Substitutions in a minibinder against a bacterial transglutaminase family protein

Target, a bacterial transglutaminase family protein or one domain of it: MNELYLAHTEFIERDAPEVRAFAQNAVGDAATPREKAVKLFFAVRDGIYYDPYRIDPRREAFRATTVLRQGYGYCVTKAVLLAALLRSQGIACRIHLADVRNHLTTRRLKEMMKTDIFYNHGYNDVLLDGRWLKVTPTFNLSLCEKFKVKPLDWDGQSDAVLHPFDMEGRRHMEYINDRGSFDDLPFDFLIETFIARYSSSIEEFTRQTAQTGQFEAEAEDEAGKLSVNHTHDRHD

Starting minibinder, 70 residues: MKSLKEMVEKYAPLFGEYAERFLKAVEKVEKTGKVSEKDKNSLRLLMLFAKYVDDPKDKEFIFKEARKYL

Computed backbone of the complex, before any changes:
């Protein structure tokens, strides 16, 4: 029974007027659930800026409407927004959480976290043509260009998850522990895990400030240095 | 004399749904000195919310005092 994965929930605000309006505009003339899902995936992937420097622990910050209004988020909040948009179009979607080792990061973020494990990385399961497909709307196109990695493409027929390696043989994302799927964001679990697992980093997360675009600028600077060190310079 | 209890009371509107949790934790730790892991997690969450406290003296007070129990 997939009714739970079509519902309006506390965080997955499928019935909010601005969510419905955004989804209707993004899907345009699409005729099939698959076509709609693909358009909504790209609308979130590229329309909502990935910024892990600006994670707000307040419950309100994780609601789909908040993410839509502010125009940025991180893996979990972008997955919440995608779920709301898909459900508004009658497409069953759930939140999937997993602990991952994420290599698409900056030195500053790794130092702040004091670990290379991102606990409760958020993404989506989407039900299309009788199958649950995993999709990851996290990393926007401009960020991927600055990291010099291929952005996730999706045709609505297979999983869209990060490849284990970038173009230089480095690992992108290693899935360590599958936390399962959820009809709504398990917010209390998410926050308690964050507090417990990043306990030595709390003050650093609290004190740091970031401007729009700072994560991407730092990513670009670090990736430029790695490209010079690992590949022949062929700027054309 | 400032206390964490006074800070939680002062900023309760900012803390919203967490205000009662923070108050319970700070009252216990300030009165008894006993700090469970649940209390530590409440204090860590209080520190995260202190990011949104505008008064820099109050912000720093919360960080310093909460850290004593961690």
């Amino acid at each position: 029974m997939n009714e739970l994965y079509l519902a309006h929930t506390e965080f997955i605000e499928r019935d909010a007027p601005e969510v419905r309006a955004f989804a209707q505009n993004a899907v345009g003339d699409a005729a099939t659930p698959r076509e709609k899902a693909v358009k909504l995936f790209f609308a979130v992937r590229d329309g909502i800026y990935y910024d892990p420097y600006r994670i707000d622990p307040r419950r309100e910050a994780f609601r789909a409407t908040t993410v839509l209004r502010q125009g940025y988020g991180y893996c979990v909040t972008k997955a919440v927004l995608l779920a709301a948009l898909l459900r508004s179009q009658g497409i069953a979607c759930r939140i999937h959480l997993a602990d991952v080792r994420n290599h698409l990061t900056t030195r500053r973020l790794k130092e702040m976290m004091k670990t290379d494990i991102f606990y409760n990385h958020g993404y989506n399961d989407v039900l299309l043509d009788g199958r649950w497909l995993k999709v990851t709307p996290t990393f926007n196109l401009s960020l991927c260009e600055k990291f010099k990695v291929k952005p996730l493409d999706w045709d609505g027929q297979s999983d869209a998850v990060l490849h284990p390696f970038d173009m230089e043989g480095r690992r992108h994302m290693e899935y360590i522990n599958d936390r399962g799927s959820f009809d709504d964001l398990p917010f209390d679990f998410l926050i308690e895990t964050f507090i417990a697992r990043y306990s030595s980093s709390i003050e650093e997360f609290t004190r740091q400030t970031a401007q729009t675009g700072q994560f991407e600028a730092e990513a670009e600077d670090e990736a430029g240095k790695l490209s010079v060190n690992h590949t022949h310079d062929r700027h054309d | 004399m400032k206390s964490l209890k006074e800070m939680v009371e002062k900023y309760a509107p900012l803390f919203g749904e967490y205000a009662e949790r923070f108050l319970k934790a700070v009252e216990k730790v300030e009165k008894t000195g006993k700090v469970s892991e649940k209390d530590k997690n409440s204090l860590r969450l209080l520190m995260l919310f202190a990011k949104y406290v505008d008064d820099p003296k109050d912000k720093e007070f919360i960080f310093k005092e909460a850290r004593k129990y961690l």

The site comprised the target's loop I55 to R58, the adjoining R59, and a helical surface from F187 to R207. There, hydrophobic I191, F194, I195 and I202 lay between charged residues: D188 and E192 at one end, E203 and R207 at the other. All structures and outcomes described here were computed, not measured. Each variant was made from the best design so far, called the template.

Variant 1 was P13D/Y52Q. Binder P13, in helix 1, had no steady target contact, while Y52, in helix 3, hydrogen-bonded to target D56 and lay against D56, P57 and R58. The modelled interaction became far weaker. No reliable pose emerged, so contacts could not show which substitution was responsible.

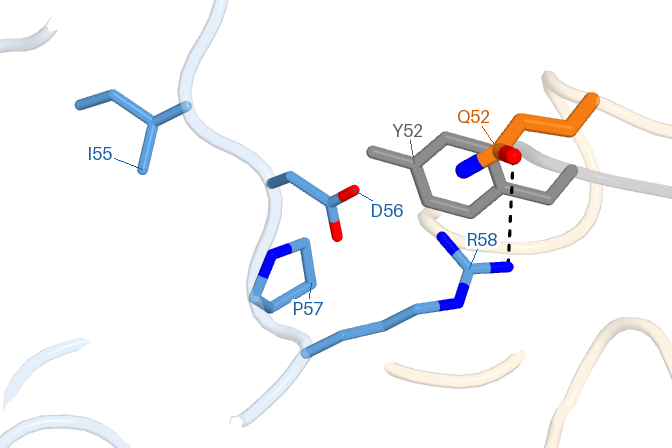
Y52Q beside target I55, D56, P57 and R58, with the old side chain gray, the new one orange and target residues blue. Throughout, dashed lines are the polar contacts of just the one model drawn; the text goes by what most predictions agree on, which may be fewer bonds.

Variant 2, E6D/F63I, changed binder E6, outside the interface in helix 1, and F63, which rested on target T206 and R207 from helix 4. The modelled interaction was far stronger, and this became the template. D6 stayed out of contact, I63 reached target E203 as well as T206 and R207, and binder M47 settled against target I202 and E203. The smaller isoleucine may have let the helices sit closer, although it was not tested apart from E6D.

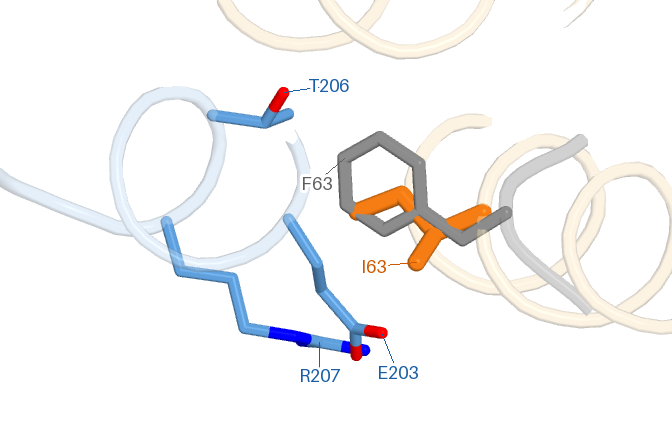
F63I beside target E203, T206 and R207.

Variant 3 applied P13D/Y52Q to the new template, where binder P13 still lacked a partner and Y52 covered target D56, P57 and R58. The result was a much weaker modelled interaction. Again the binder could not be placed with confidence, leaving the cause open.

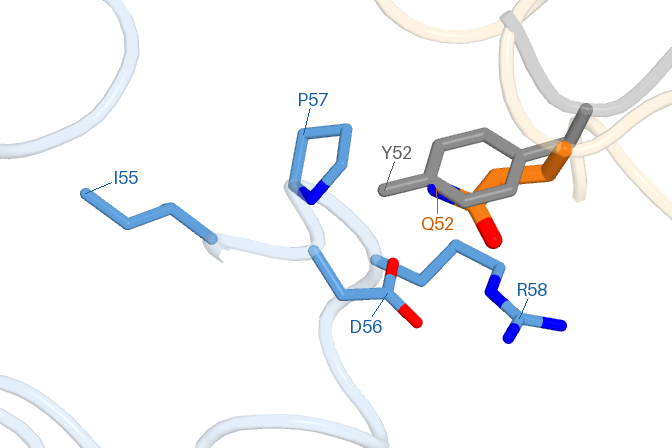
Y52Q at the target loop residues I55, D56, P57 and R58.

Variant 4 was K51G/K59R. Binder K51, in helix 3, touched target T206 and hydrogen-bonded to the Q208 backbone; binder K59, in helix 4, had no stable contact. The modelled interaction was essentially unchanged, and the template was kept. G51 only grazed target T206 and T209, and the new arginine found no partner. Binder L14 gained contact with target R58, and Y52 with target T209. The contacts of K51 were apparently dispensable or offset by these gains.

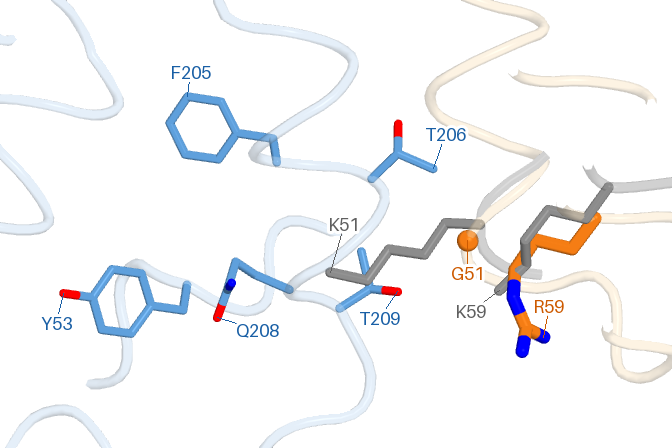
K51G/K59R with target Y53, F205, T206, Q208 and T209.

Variant 5, R21H/N41L, replaced binder R21, which formed a salt bridge from helix 2 to target E192, and N41, which met target I195 from helix 3. The modelled interaction weakened sharply, with no dependable pose. A shorter, mostly neutral histidine would be unlikely to keep the bridge, but N41L may also have contributed.

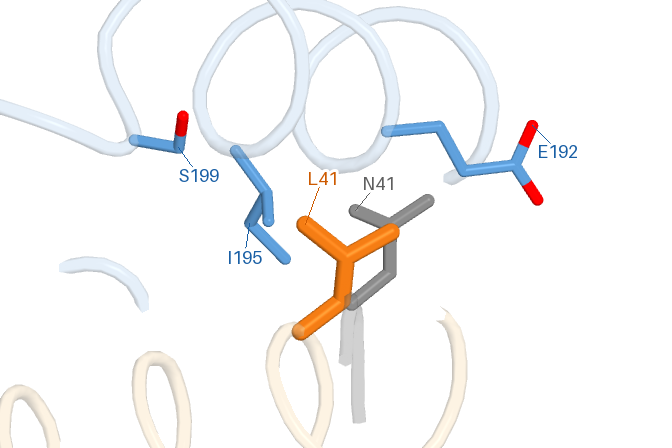
N41L beside target E192, I195 and S199.

Variant 6 was Y18F/K51G. Binder Y18, in helix 2, brushed target F187, D188 and I191, while K51 contacted target T206 and Q208. The modelled interaction held about level, so the template stayed. F18 leaned on target F187 and G51 scarcely reached T206, while binder M47 and L48 picked up target T206 and F205, respectively. This again suggested that the lysine was not essential.

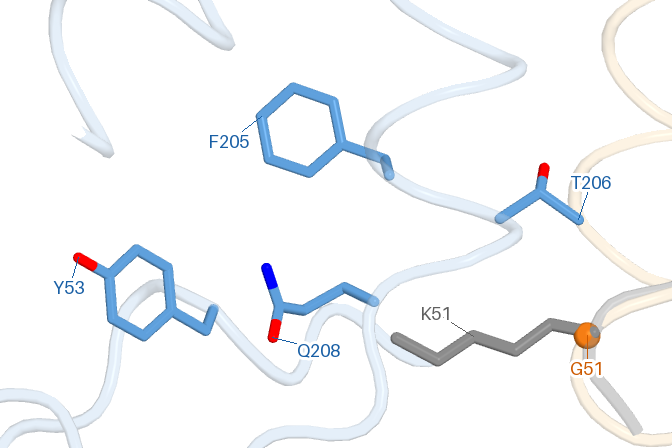
K51G with target Y53, F205, T206 and Q208.

Variant 7, Y18R/V35I/I63L, altered the binder's lightly engaged Y18, the non-contacting loop residue V35, and I63, which sat against target E203, T206 and R207. It gave a far weaker modelled interaction. R18 formed a salt bridge with target D188, and I35 remained out of contact. However, L63 no longer reached target E203, and binder M47 lost target I202. Both contacts had appeared in variant 2, so shape at position 63 may have mattered more than an added charge pair.

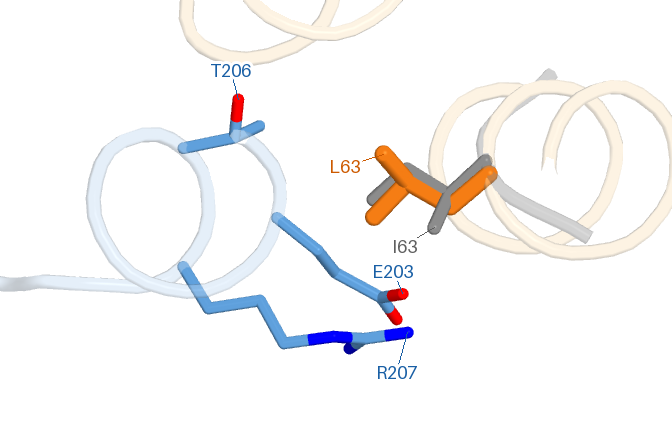
I63L beside target E203, T206 and R207.

Variant 8 was E17D/N41F/R44H. Binder E17, in a loop, paired with target R59 near the like-charged D188. In helix 3, N41 touched target I195, and R44 lay along target S199 and I202. The modelled interaction lost much of its strength. F41 contacted target E192 and I195, and H44 target I195, S199 and I202, but D17 had no steady partner. Binder R21 also lost its bridge to target E192, and L45 its contact with target I191. Aspartate was probably too short, and the bulky phenylalanine may have disturbed its neighbours.

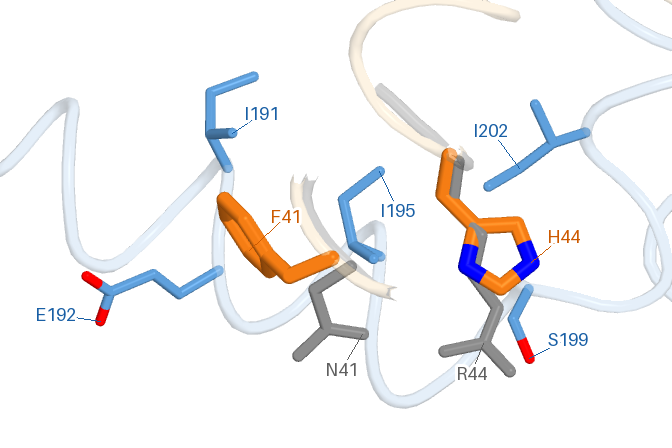
N41F/R44H among target I191, E192, I195, S199 and I202.

Variant 9, L48E/Y52N, changed two helix 3 residues: L48, nestled against target P57, F194 and I202, and Y52, on target D56, P57 and R58. The modelled interaction came out far weaker, without a trustworthy pose. Burying a carboxylate among hydrophobic groups was a plausible cost, though the effect of Y52N could not be separated.

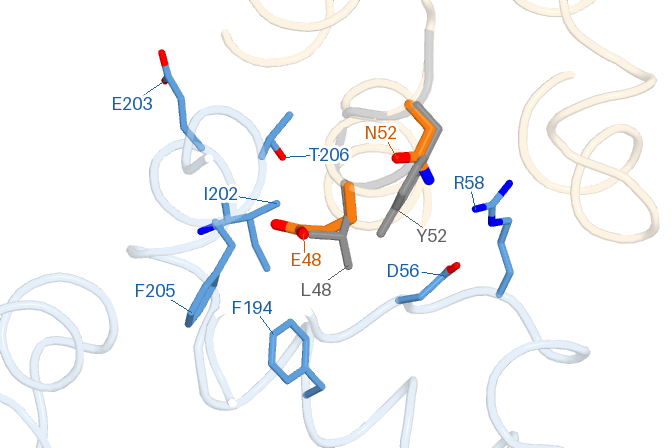
L48E/Y52N laid onto the template's pose, with target D56, R58, F194, I202, E203, F205 and T206.

Variant 10 was A25V/K51G/Y52Q. Binder A25, in helix 2, had no steady contact, K51 met target T206 and Q208, and Y52 covered target D56, P57 and R58. The modelled interaction grew stronger, and all three substitutions entered the template. V25 remained off the interface and G51 skimmed target T206. Q52 stayed against target D56 and R58 and hydrogen-bonded to R58 and the I55 backbone, while binder L14 also reached R58. Glutamine's amide may suit this polar loop, though no variant isolated it. Its acceptance here pointed to P13D as the likelier problem in variants 1 and 3.

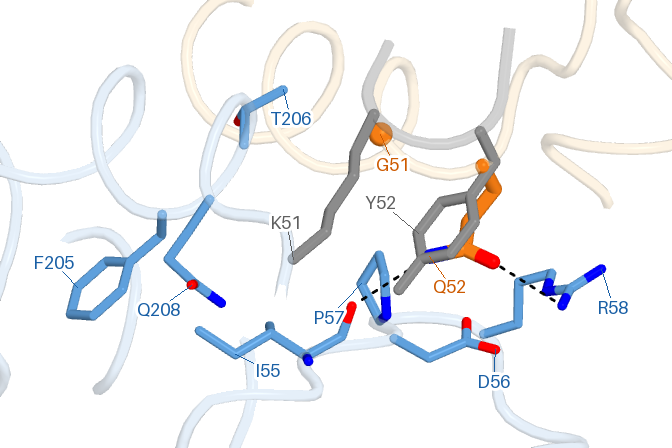
K51G/Y52Q with target I55, D56, P57, R58, F205, T206 and Q208.

Variant 11 was E17K/Y18G/L48H. In this template, binder E17 bridged to target R59, Y18 hydrogen-bonded to target D188, and L48 sat against target P57, F194 and I202. The modelled interaction weakened greatly, and no clear pose was found. Reversing a paired charge, removing the tyrosine ring and putting a polar group in a hydrophobic patch could each have contributed.

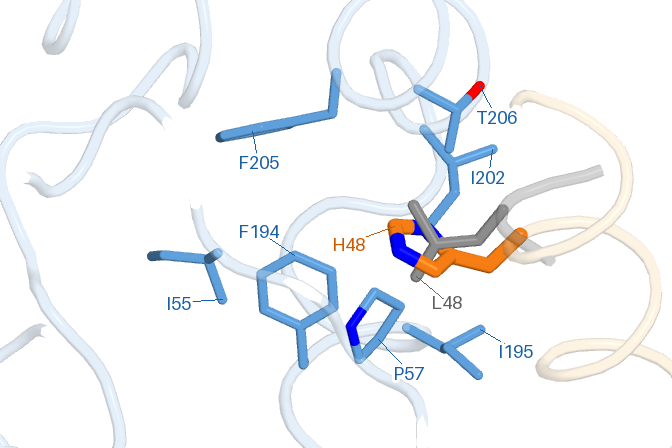
L48H among target I55, P57, F194, I195, I202, F205 and T206.

Variant 12, E17H/Y18R/A50R, replaced the same binder partners of target R59 and D188, along with A50, which just reached target T206 from helix 3. A far weaker modelled interaction followed. The binder's placement was uncertain, so loss of the E17 salt bridge and crowding by the arginines remained only possibilities.

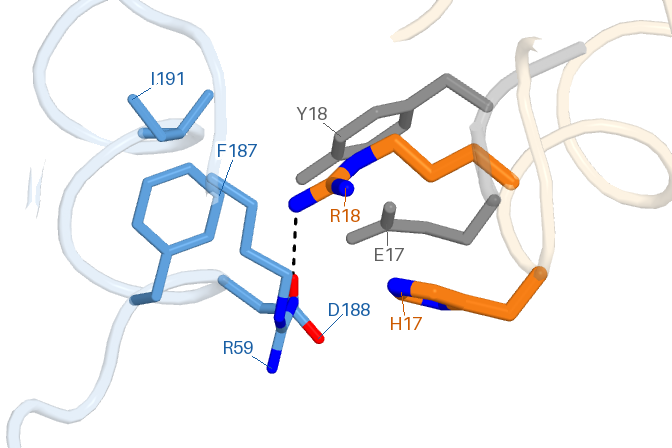
E17H/Y18R beside target R59, F187, D188 and I191.

Variant 13 was N41L/F49I. In binder helix 3, N41 touched target I195, and F49 lay on target P57 and R58. The modelled interaction was much weaker. L41 contacted target E192 and I195, and I49 kept both loop partners. Binder L14, E17 and Y18 made new backbone-mediated hydrogen bonds, but L14 no longer packed against target R58, and the salt bridges to target R59 and E192 broke. As in variant 8, a larger hydrophobic residue at position 41 may have displaced binder R21 from E192.

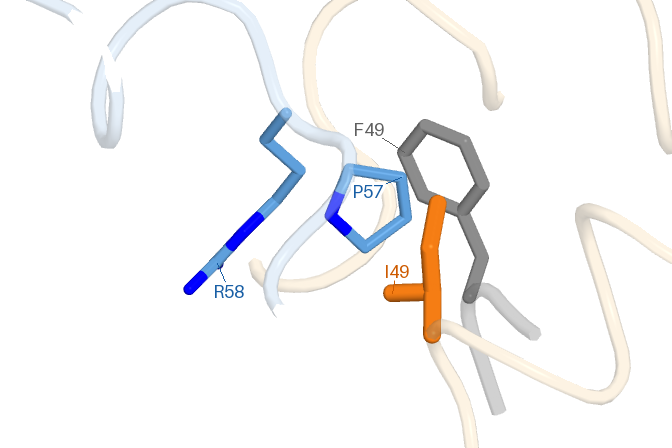
F49I beside target P57 and R58.

Variant 14, N41D/R44G/I62V, changed binder N41, on target I195; R44, spanning target I195, S199 and I202; and I62, a helix 4 residue outside the interface. The modelled interaction fell far below the template's. D41 still touched target I195 but brought negative charge near E192, G44 hardly reached target I195 and I202, and V62 made no steady contact. Binder L48 also lost target I202. Repulsion and lost packing were both likely costs.

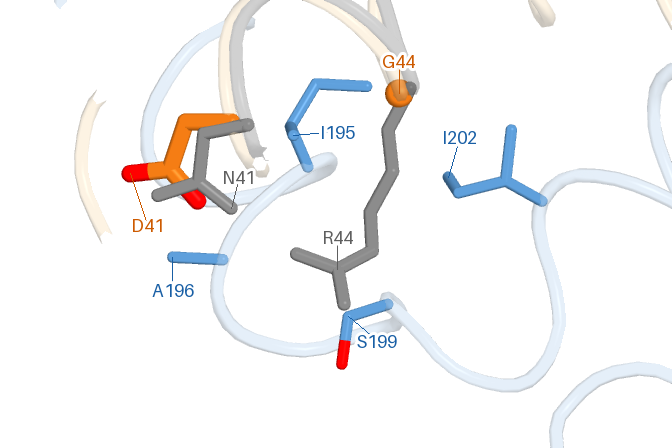
N41D/R44G with target I195, A196, S199 and I202.

Variant 15 was R44G/Q52Y/K59I. Binder R44 spanned target I195, S199 and I202, Q52 hydrogen-bonded to target I55 and R58, and K59 grazed target T206. The modelled interaction became much weaker. G44 kept only faint contacts, and I59 no steady one. Y52 bonded instead to the backbone of target D56 and rested on D56, P57 and T209. Binder L48 again lost target I202, suggesting that the long R44 side chain helped seat helix 3, although R44G was never tested alone.

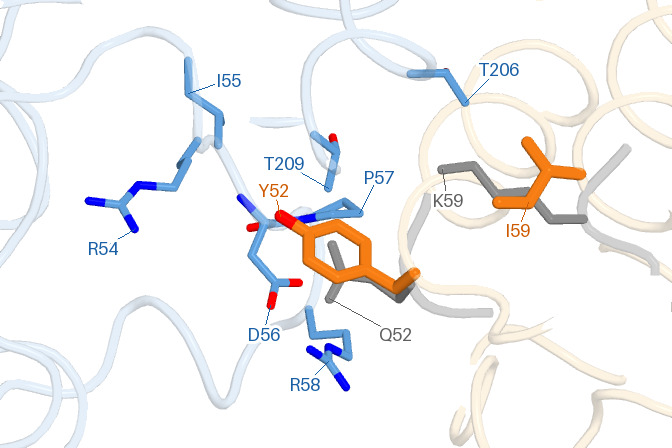
Q52Y/K59I with target R54, I55, D56, P57, R58, T206 and T209.

The best design was variant 10, carrying E6D/A25V/K51G/Y52Q/F63I. Its interface was confidently predicted, and its modelled interaction was far stronger than the starting design's.

Final sequence: MKSLKDMVEKYAPLFGEYAERFLKVVEKVEKTGKVSEKDKNSLRLLMLFAGQVDDPKDKEFIIKEARKYL

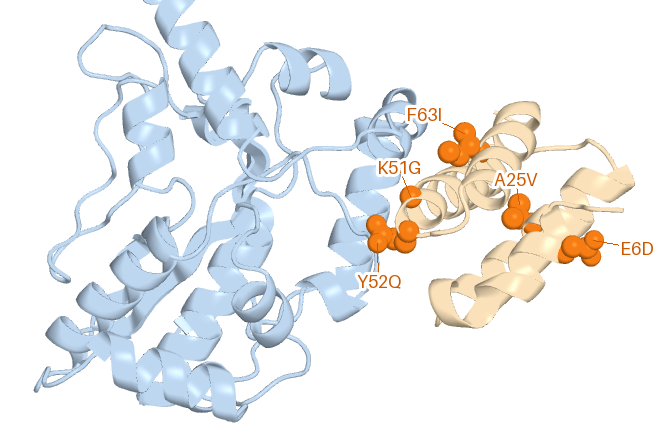
The final complex, with the target pale blue, the binder pale orange and side chains that differ from the start as orange spheres.

Against this target, the predictions favored a hydrophobic face on binder helix 3: L45 on target I191 and I195, M47 on I202 and E203, L48 on P57, F194 and I202, and aromatic F49 on P57 and R58. Around it, they favored a small neutral amide at binder position 41, a long arginine at 44, a hydrogen-bonding glutamine at 52 and a compact, branched isoleucine at 63, while 51 needed no side chain. Salt bridges bordered this patch, from binder E17, R21, E60 and R67 to target R59, E192, R207 and E203, respectively.

The predictions disfavored variants with aspartate at binder position 13, polar or charged groups at 48, larger hydrophobic or acidic groups at 41, shorter side chains at 44, or broken salt bridges at 17 and 21. Because substitutions always came in combination, these preferences at single positions remain inferences.